# What Does This Response Regulator Ask of a Minibinder?

The target is a response regulator from Alphaproteobacteria, possibly one domain of it.

Target sequence: MPDPDHSGVTEMSAALRILIVEDEPLIAMDMEMMLQDAGHQVVGEATTVFEVKRLLSGPQPDLACVDMQLADGSSGIDACRAILGQWPDTVVVFITANPSMIPEDFAGGHGVIPKPFSQGGFLAAIEYLCQGITDPPPDMDVPSSLQATPAFARKWQDT

Starting minibinder sequence: LEEYLEEFKELIRELKKRFPKAPEEFFELYVKAFEYLVKKFKRNPSAVTPEYLERFLENLREQAKKFGVEDVEEIFEPVAEFMRRWLREVSQ

In silico complex, binder last:
């Protein structure tokens, strides 16, 4: 069978294992529903840095969607550091109403999705990240709904 | 299909008839919310406590208010009572 056949080649429908770190139940609900409808698997949910740390003994996700403000005064920055400290290969995308509150180095994080987000915008951002994780480089432009960080490009450009 | 999901959808259909000016998206919010709760409970019953449900309902109410529906509280009350009854019954 010749190589022009796209069967068996990576395509956008590759499933990611995704962690949601979000303390607002309806936002977490919206994210899980959108991710599952796009064919991804939500493998865990957490609302605080403490809950994130309890998940670190479990299986590594491909992607973590991390809200900047979490319950009990927890910070998405601290969640990101805990995640990358245990799972250095996990991609972290921040979800925030205040992108300016993220440190200049993004705490090692790989992207930012501003709140509020549309379904279309969120899924476009996830698609870009998915392609960079599973079959780099992404075969699309960075969507306007995502600020990709230098750390993300380095995962696949510095080879 | 789950019995509670069908019963909830019937409640929503009745509310649509009583409040025809409220947009479809307003009622879809409630159906999606309850489907999510049921799925979350099936996956991990201990994650859906009465305390969690009350936080969920507070957030749901605030989102529902953003639609600008005049009768939002009259619609929300039976939705919330349904979800509270559901949790009591499935946690037995």
């Amino acid at each position: 069978m010749p190589d022009p056949d796209h069967s068996g080649v990576t395509e956008m429908s590759a499933a990611l294992r995704i962690l949601i770190v979000e303390d607002e139940p309806l936002i977490a609900m919206d994210m899980e529903m959108m991710l599952q409808d796009a064919g991804h698997q939500v493998v865990g949910e957490a609302t605080t840095v403490f809950e994130v740390k309890r998940l670190l003994s479990g299986p590594q996700p491909d992607l973590a969607c991390v809200d900047m403000q979490l319950a009990d005064g927890s910070s998405g920055i601290d969640a990101c550091r805990a995640i990358l400290g245990q799972w250095p290969d996990t991609v972290v995308v921040f979800i925030t109403a205040n992108p300016s509150m993220i440190p200049e180095d993004f705490a090692g994080g790989h992207g930012v999705i501003p709140k509020p987000f549309s379904q279309g915008g969120f899924l476009a951002a996830i698609e870009y990240l998915c392609q960079g994780i599973t079959d780099p480089p992404p075969d699309m432009d960075v969507p306007s709904s995502l600020q990709a960080t230098p750390a993300f490009a380095r995962k696949w450009q510095d080879t | 299909l789950e019995e509670y999901l069908e019963e909830f959808k019937e409640l929503i259909r009745e509310l649509k008839k009583r409040f025809p000016k409220a947009p479809e998206e307003f009622f879809e919010l409630y159906v999606k919310a309850f489907e999510y709760l049921v799925k979350k409970f099936k996956r991990n019953p201990s994650a859906v406590t009465p305390e969690y449900l009350e936080r969920f309902l507070e957030n749901l109410r605030e989102q529902a208010k953003k639609f600008g529906v005049e009768d939002v509280e009259e619609i929300f009350e039976p939705v919330a009572e349904f979800m509270r009854r559901w949790l009591r019954e499935v946690s037995q």

Every structure and every outcome described here comes from computer prediction; none has been measured in an experiment.

1. The starting design serves as the first template. Its Lys39, on helix 2, hydrogen-bonds to the target's Gln36. What happens with the edit Lys39Ser? The mutant is predicted to be tolerated, ranking about level with the template, which stays as it is. Ser39 makes only slight contact with the target's Glu32, and the bond to Gln36 is gone. Elsewhere, the binder's Arg55 gains a hydrogen bond to the backbone of the target's Asp23, while Leu60 loses its packing on Leu26. Serine is shorter and uncharged, so the lost bond is easy to understand; it probably contributes little on its own.

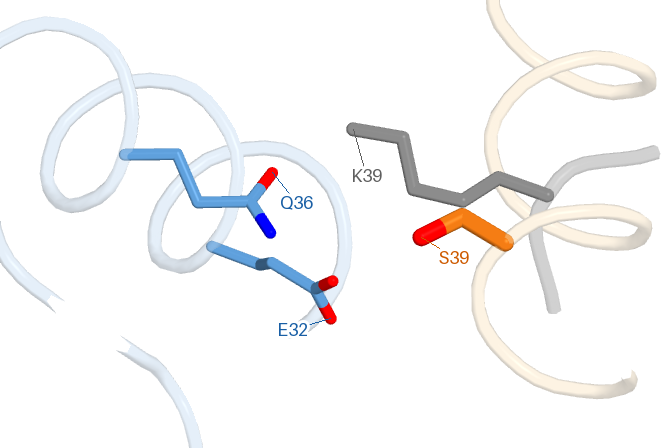
Close-up of Lys39Ser with the target's Glu32 and Gln36; the old side chain is gray, the new one orange and the target's residues blue. Here and below, any dashes link polar atoms that lie close in one sampled model; the text follows the consensus of the predictions, so the two can differ.

2. Two edits on helix 3 now arrive together: Arg55Lys and Gln63Arg. In the template, Arg55 has no steady contact with the target, and Gln63 packs against the target's Leu26. Does the pair help or hurt? Computed binding goes up by a large margin, and this mutant becomes the template. Lys55 hydrogen-bonds to the backbone of Asp23, forms salt bridges with Asp23 and Glu24, and rests against Pro25. Arg63 keeps its contact with Leu26 and adds a salt bridge to Asp30. Positive charge facing acidic residues is the likely reason, though the pair can't show how much each edit contributes.

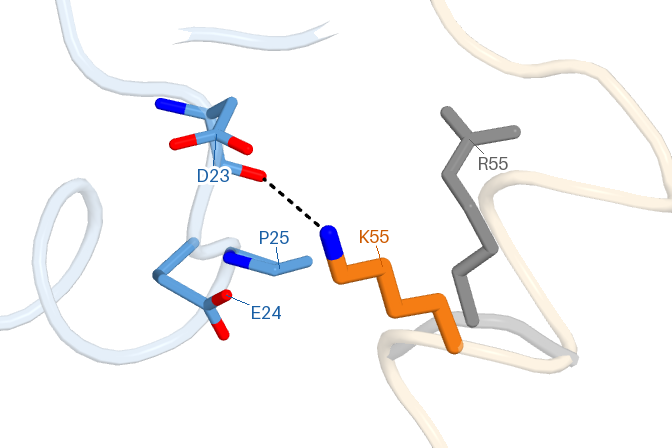
Close-up of Arg55Lys with the target's Asp23, Glu24 and Pro25.

3. Lys9 sits on helix 1 and has no steady contact with the target. Does Lys9Arg change anything? Hardly: the mutant is predicted to be neutral, and the template is kept. Arg9 doesn't reach the target either. The one recorded difference is distant, where the binder's Lys39 loses a salt bridge with Glu32. Swapping one positive residue for another away from the interface would be expected to matter little.

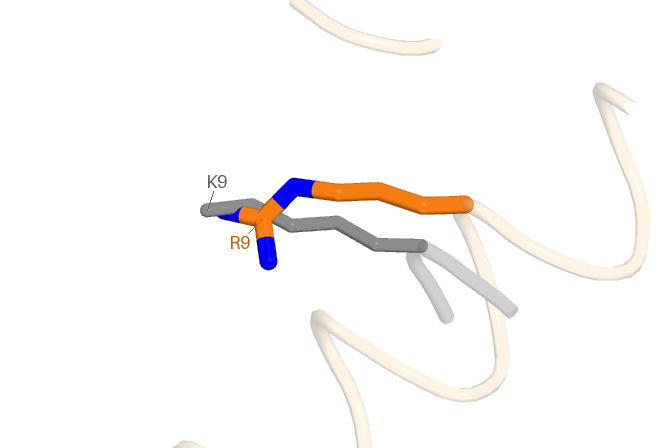
Close-up of Lys9Arg, where no target residue is close enough to be drawn.

4. On helix 3, Asn59 packs against the target's Leu26. The target's acidic Glu24 lies nearby. What should we expect from Asn59Glu? The edit is predicted to be advantageous, by a clear margin, and is carried forward in the new template. Glu59 packs on Glu24, Pro25 and Leu26, and its side chain hydrogen-bonds to the backbone of Leu26. A negative residue beside Glu24 looks unpromising, but the added bond and wider contact may outweigh the like charges.

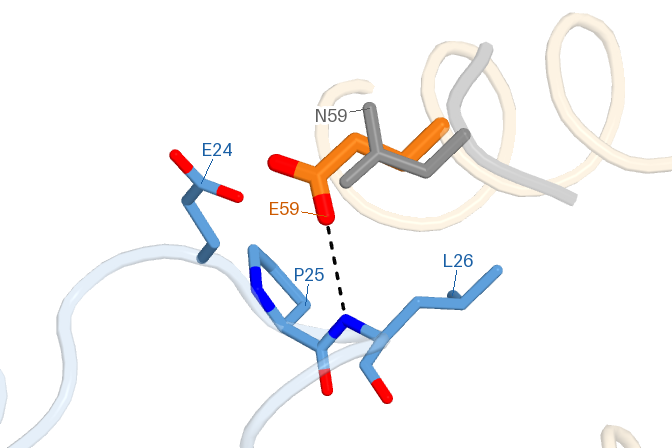
Close-up of Asn59Glu with the target's Glu24, Pro25 and Leu26.

5. Next door, Leu60 also packs against the target's Leu26. Would an aromatic ring, through Leu60Tyr, do that job better? Computed binding goes down, so the mutant is set aside. Yet Tyr60 still packs on Leu26, and the contacts alone don't explain the loss. Perhaps the larger, more polar side chain suits this greasy spot less well.

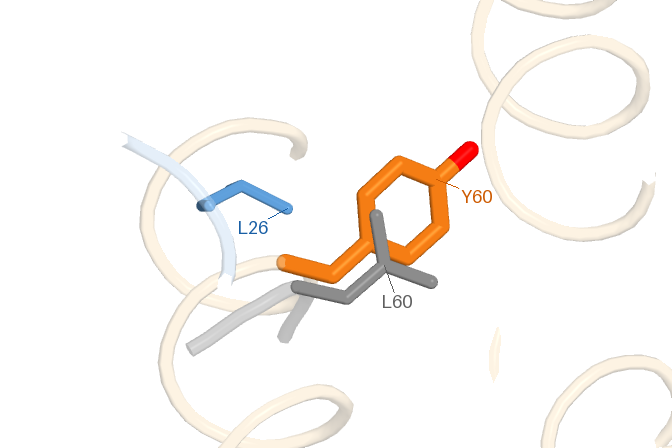
Close-up of Leu60Tyr with the target's Leu26.

6. Arg43, on helix 2, forms salt bridges with the target's Glu32 and Glu45. Lys55, on helix 3, hydrogen-bonds to the backbone of Asp23 and packs on Pro25. What if both change at once, as Arg43Gln and Lys55Glu? The double mutant is predicted to be severely damaging, and the template stands. Gln43 has no steady contact with the target; Glu55 still packs on Pro25 but loses the bond to Asp23. Both edits remove positive charge facing an acidic surface, which probably accounts for the drop, but their separate shares remain unknown.

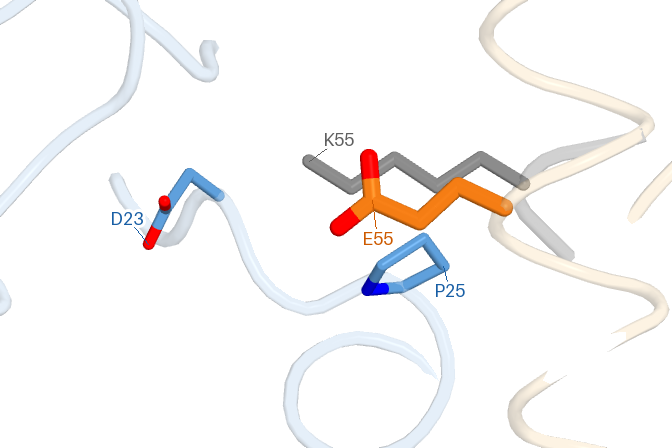
Close-up of Lys55Glu with the target's Asp23 and Pro25.

7. Three edits now combine: Tyr36Asn and Lys39Val on helix 2, and Phe56Trp on helix 3. In the template, Tyr36 packs on the target's Met29 and Glu32 and hydrogen-bonds to Glu45; Lys39 forms a salt bridge with Glu32 and a hydrogen bond to Gln36; Phe56 packs on Pro25 and Leu26. Can the interface absorb all three? Computed binding goes down heavily, and none is kept. The model can't place this mutant on the target with confidence, so there are no new contacts to interpret. Losing an aromatic ring and a positive charge on helix 2 may contribute, but no single edit can be blamed.

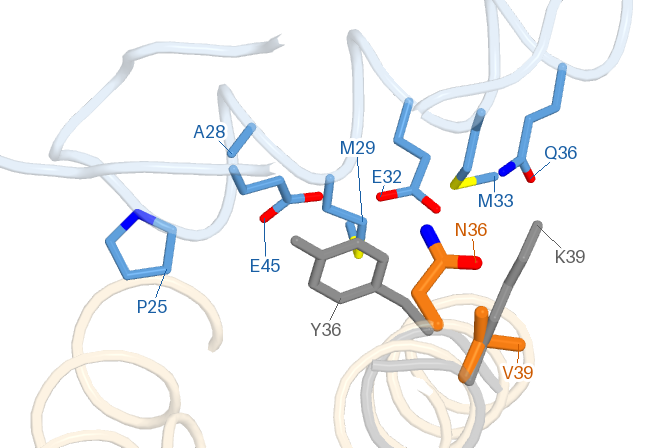
Close-up of Tyr36Asn and Lys39Val, with the mutant laid onto the earlier design's pose and the target's Pro25, Ala28, Met29, Glu32, Met33, Gln36 and Glu45 drawn.

8. Another trio follows: Phe19Tyr in a loop, Lys32Asn on helix 2 and Phe56Met on helix 3. Phe19 has no steady contact with the target, Lys32 packs on Met33, and Phe56 packs on Pro25 and Leu26. Where does this mutant land? It is predicted to be advantageous, plainly so, and all three edits enter the template. Tyr19 still has no steady contact, while Asn32 and Met56 keep the partners of the residues they replace. Elsewhere, the binder's Tyr36 gains packing on Ala28 and Glu45, and Glu59 loses its packing on Pro25. Met56 is flexible and hydrophobic, which suits its greasy partners, but the gain belongs to the trio as a whole.

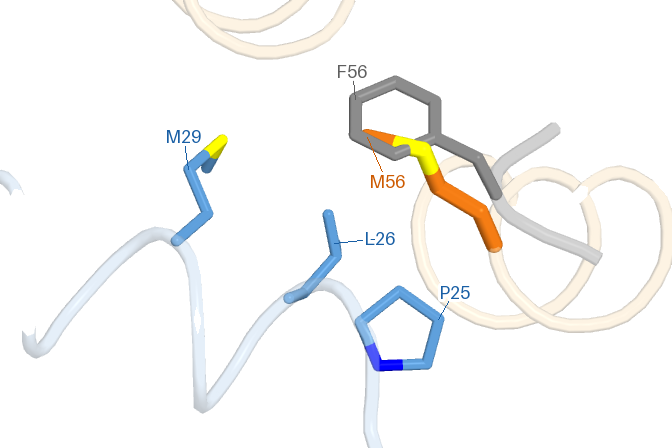
Close-up of Phe56Met with the target's Pro25, Leu26 and Met29.

9. Ala64, on helix 3, has no steady contact with the target. Does adding a small hydroxyl group, by Ala64Ser, matter? The mutant ranks about the same as the template, which is retained. Ser64 makes no steady contact either, although the binder's Lys39 loses its hydrogen bond to Gln36. A small edit away from the target would be expected to have little effect.

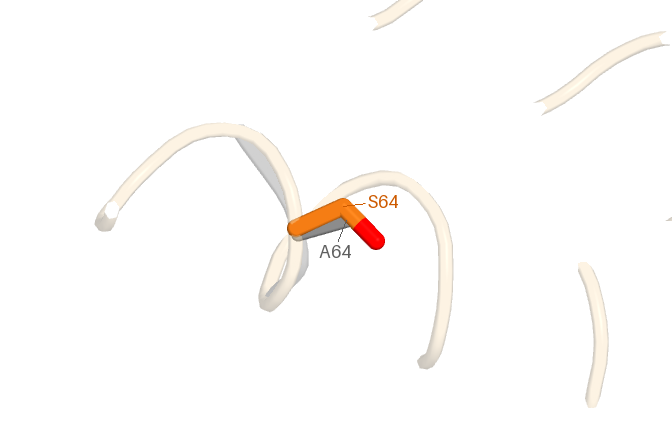
Close-up of Ala64Ser, where no target residue is close enough to be drawn.

10. Back at position 59, Glu59 packs on the target's Leu26, hydrogen-bonds to that residue's backbone, and sits near the like-charged Glu24. Would Glu59Tyr relieve the tension? The edit is predicted to be strongly damaging and goes no further. Tyr59 packs on Glu24, Pro25 and Leu26, but the backbone bond disappears, and the neighboring Leu60 loses its packing on Leu26. The missing bond is a likely cause: broader contact doesn't seem to replace it.

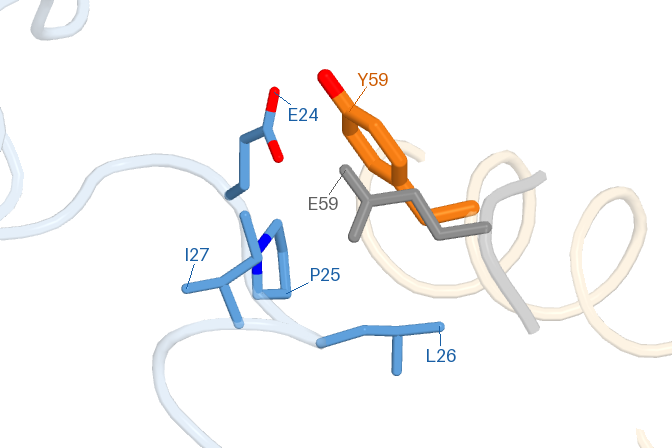
Close-up of Glu59Tyr with the target's Glu24, Pro25, Leu26 and Ile27.

11. Ala47 lies in a loop of the binder, just grazing the target's Glu51. What does the bulkier Ala47Val do? Computed binding goes down, and the template keeps alanine. Val47 has only slight contact with the target's Thr47 and Glu51. These contacts explain little, though a larger hydrophobic side chain may be poorly suited to such polar company.

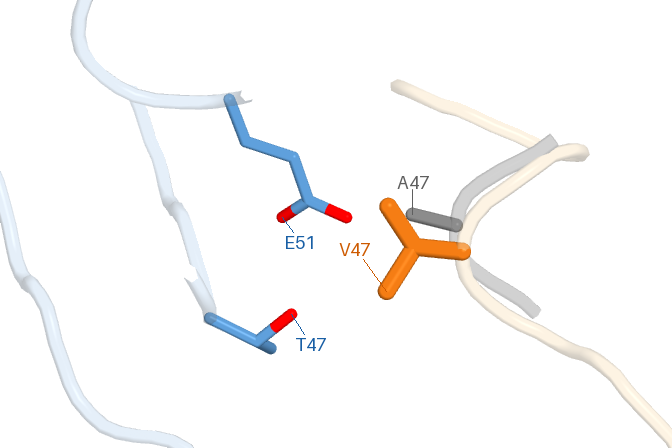
Close-up of Ala47Val with the target's Thr47 and Glu51.

12. Glu59 still has its backbone bond and its packing on the target's Leu26, with Glu24 close by. Could a purely hydrophobic residue, through Glu59Leu, serve instead? It is predicted to be damaging, again by a large margin, and glutamate stays in the template. Leu59 packs on Pro25 and Leu26 but forms no hydrogen bond. As with tyrosine, packing without that bond appears insufficient.

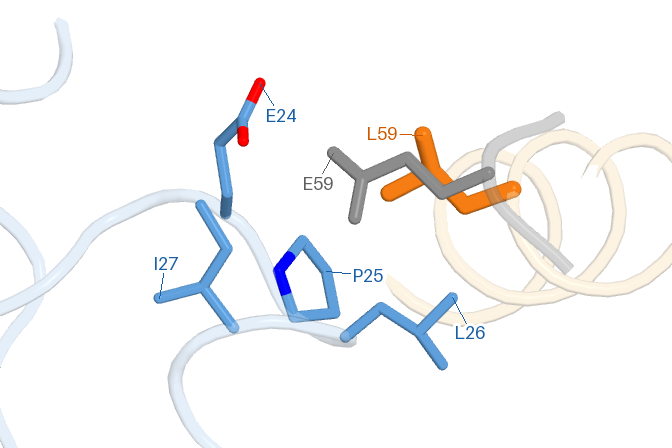
Close-up of Glu59Leu with the target's Glu24, Pro25, Leu26 and Ile27.

13. The binder's loop residue Ala47 still only brushes Glu51. What if it becomes small and polar, as Ala47Ser? Computed binding goes up clearly, and the mutant becomes the template. Ser47 itself has just a slight contact, now with the target's Glu45. Elsewhere, Glu59 regains packing on Pro25, while Tyr36 loses its packing on Glu45. These mixed changes don't fully explain the gain; serine's polarity may suit the acidic surroundings.

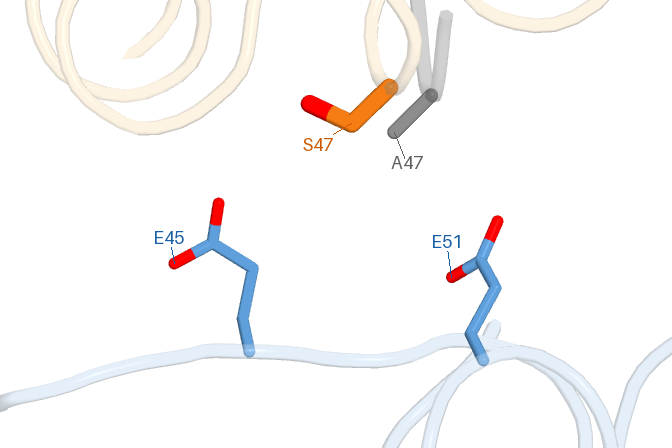
Close-up of Ala47Ser with the target's Glu45 and Glu51.

14. Tyr52, on helix 3, packs on the target's Pro25. How much does its ring matter when the edit is Tyr52Thr? A great deal, it seems: the mutant is predicted to be highly damaging and is dropped. Thr52 makes only slight contact with Pro25, and the binder's Glu59 loses its packing on Glu24. Threonine lacks the broad aromatic face that tyrosine can lay against proline, which probably explains much of the loss.

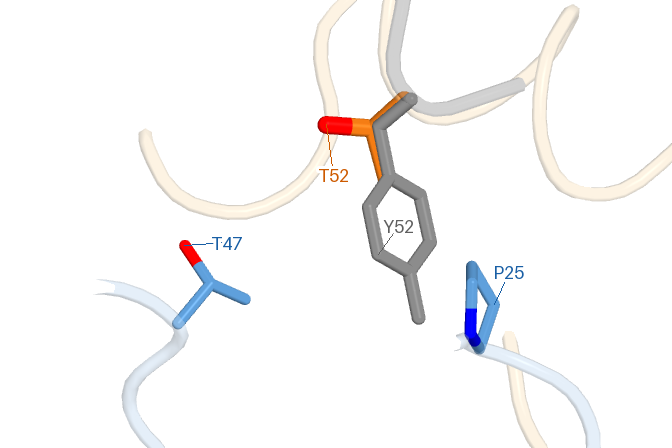
Close-up of Tyr52Thr with the target's Pro25 and Thr47.

15. Phe41, on helix 2, has no steady contact with the target. Does Phe41Tyr alter the prediction? No real change appears, and the template remains in place. Tyr41 doesn't form a steady contact either, so its added hydroxyl group has no evident partner on the target.

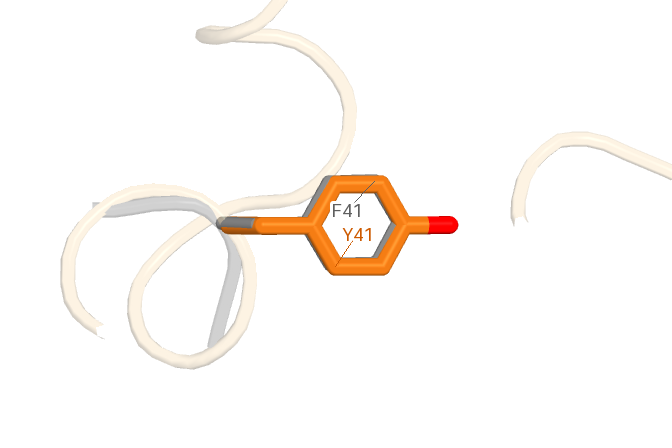
Close-up of Phe41Tyr, where no target residue is close enough to be drawn.

The overall best is therefore the mutant from trial 13, predicted to be far better than the starting design. It carries Phe19Tyr, Lys32Asn, Ala47Ser, Arg55Lys, Phe56Met, Asn59Glu and Gln63Arg.

Final minibinder sequence: LEEYLEEFKELIRELKKRYPKAPEEFFELYVNAFEYLVKKFKRNPSSVTPEYLEKMLEELRERAKKFGVEDVEEIFEPVAEFMRRWLREVSQ

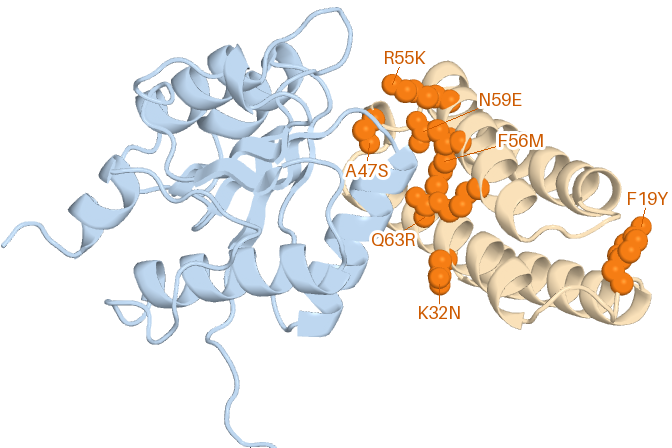
The whole final complex, with the target in pale blue, the binder in pale orange and the side chains that differ from the start as orange spheres.

What does this target want from a binder? The predictions favor two helices that combine positive charge with hydrophobic packing. On helix 2, Lys40 and Arg43 pair with the target's acidic Glu32 and Glu45, and Tyr36 packs on Ala28, Met29 and Glu32. Lys39 also engages Glu32 and Gln36, yet serine is tolerated there. On helix 3, positive residues at 55 and 63 suit Asp23 and Asp30, though their benefit was seen only as a pair. Tyr52 supplies an aromatic face for Pro25, while Met56 and Leu60 offer hydrophobic contact around Leu26.

Position 59 gives the clearest lesson. Glutamate is favored over asparagine, tyrosine and leucine, probably because it bonds to the backbone of Leu26, even with Glu24 nearby. At loop position 47, small and polar serine is preferred to alanine, and valine is worse than alanine.

The predictions advise against trading away Tyr52's ring, replacing Glu59 with a residue that only packs, or putting tyrosine at 60. They also caution against removing positive charge at 43 and 55 together. The heavy loss with Tyr36Asn, Lys39Val and Phe56Trp is a warning about the combination, not a verdict on any one of them.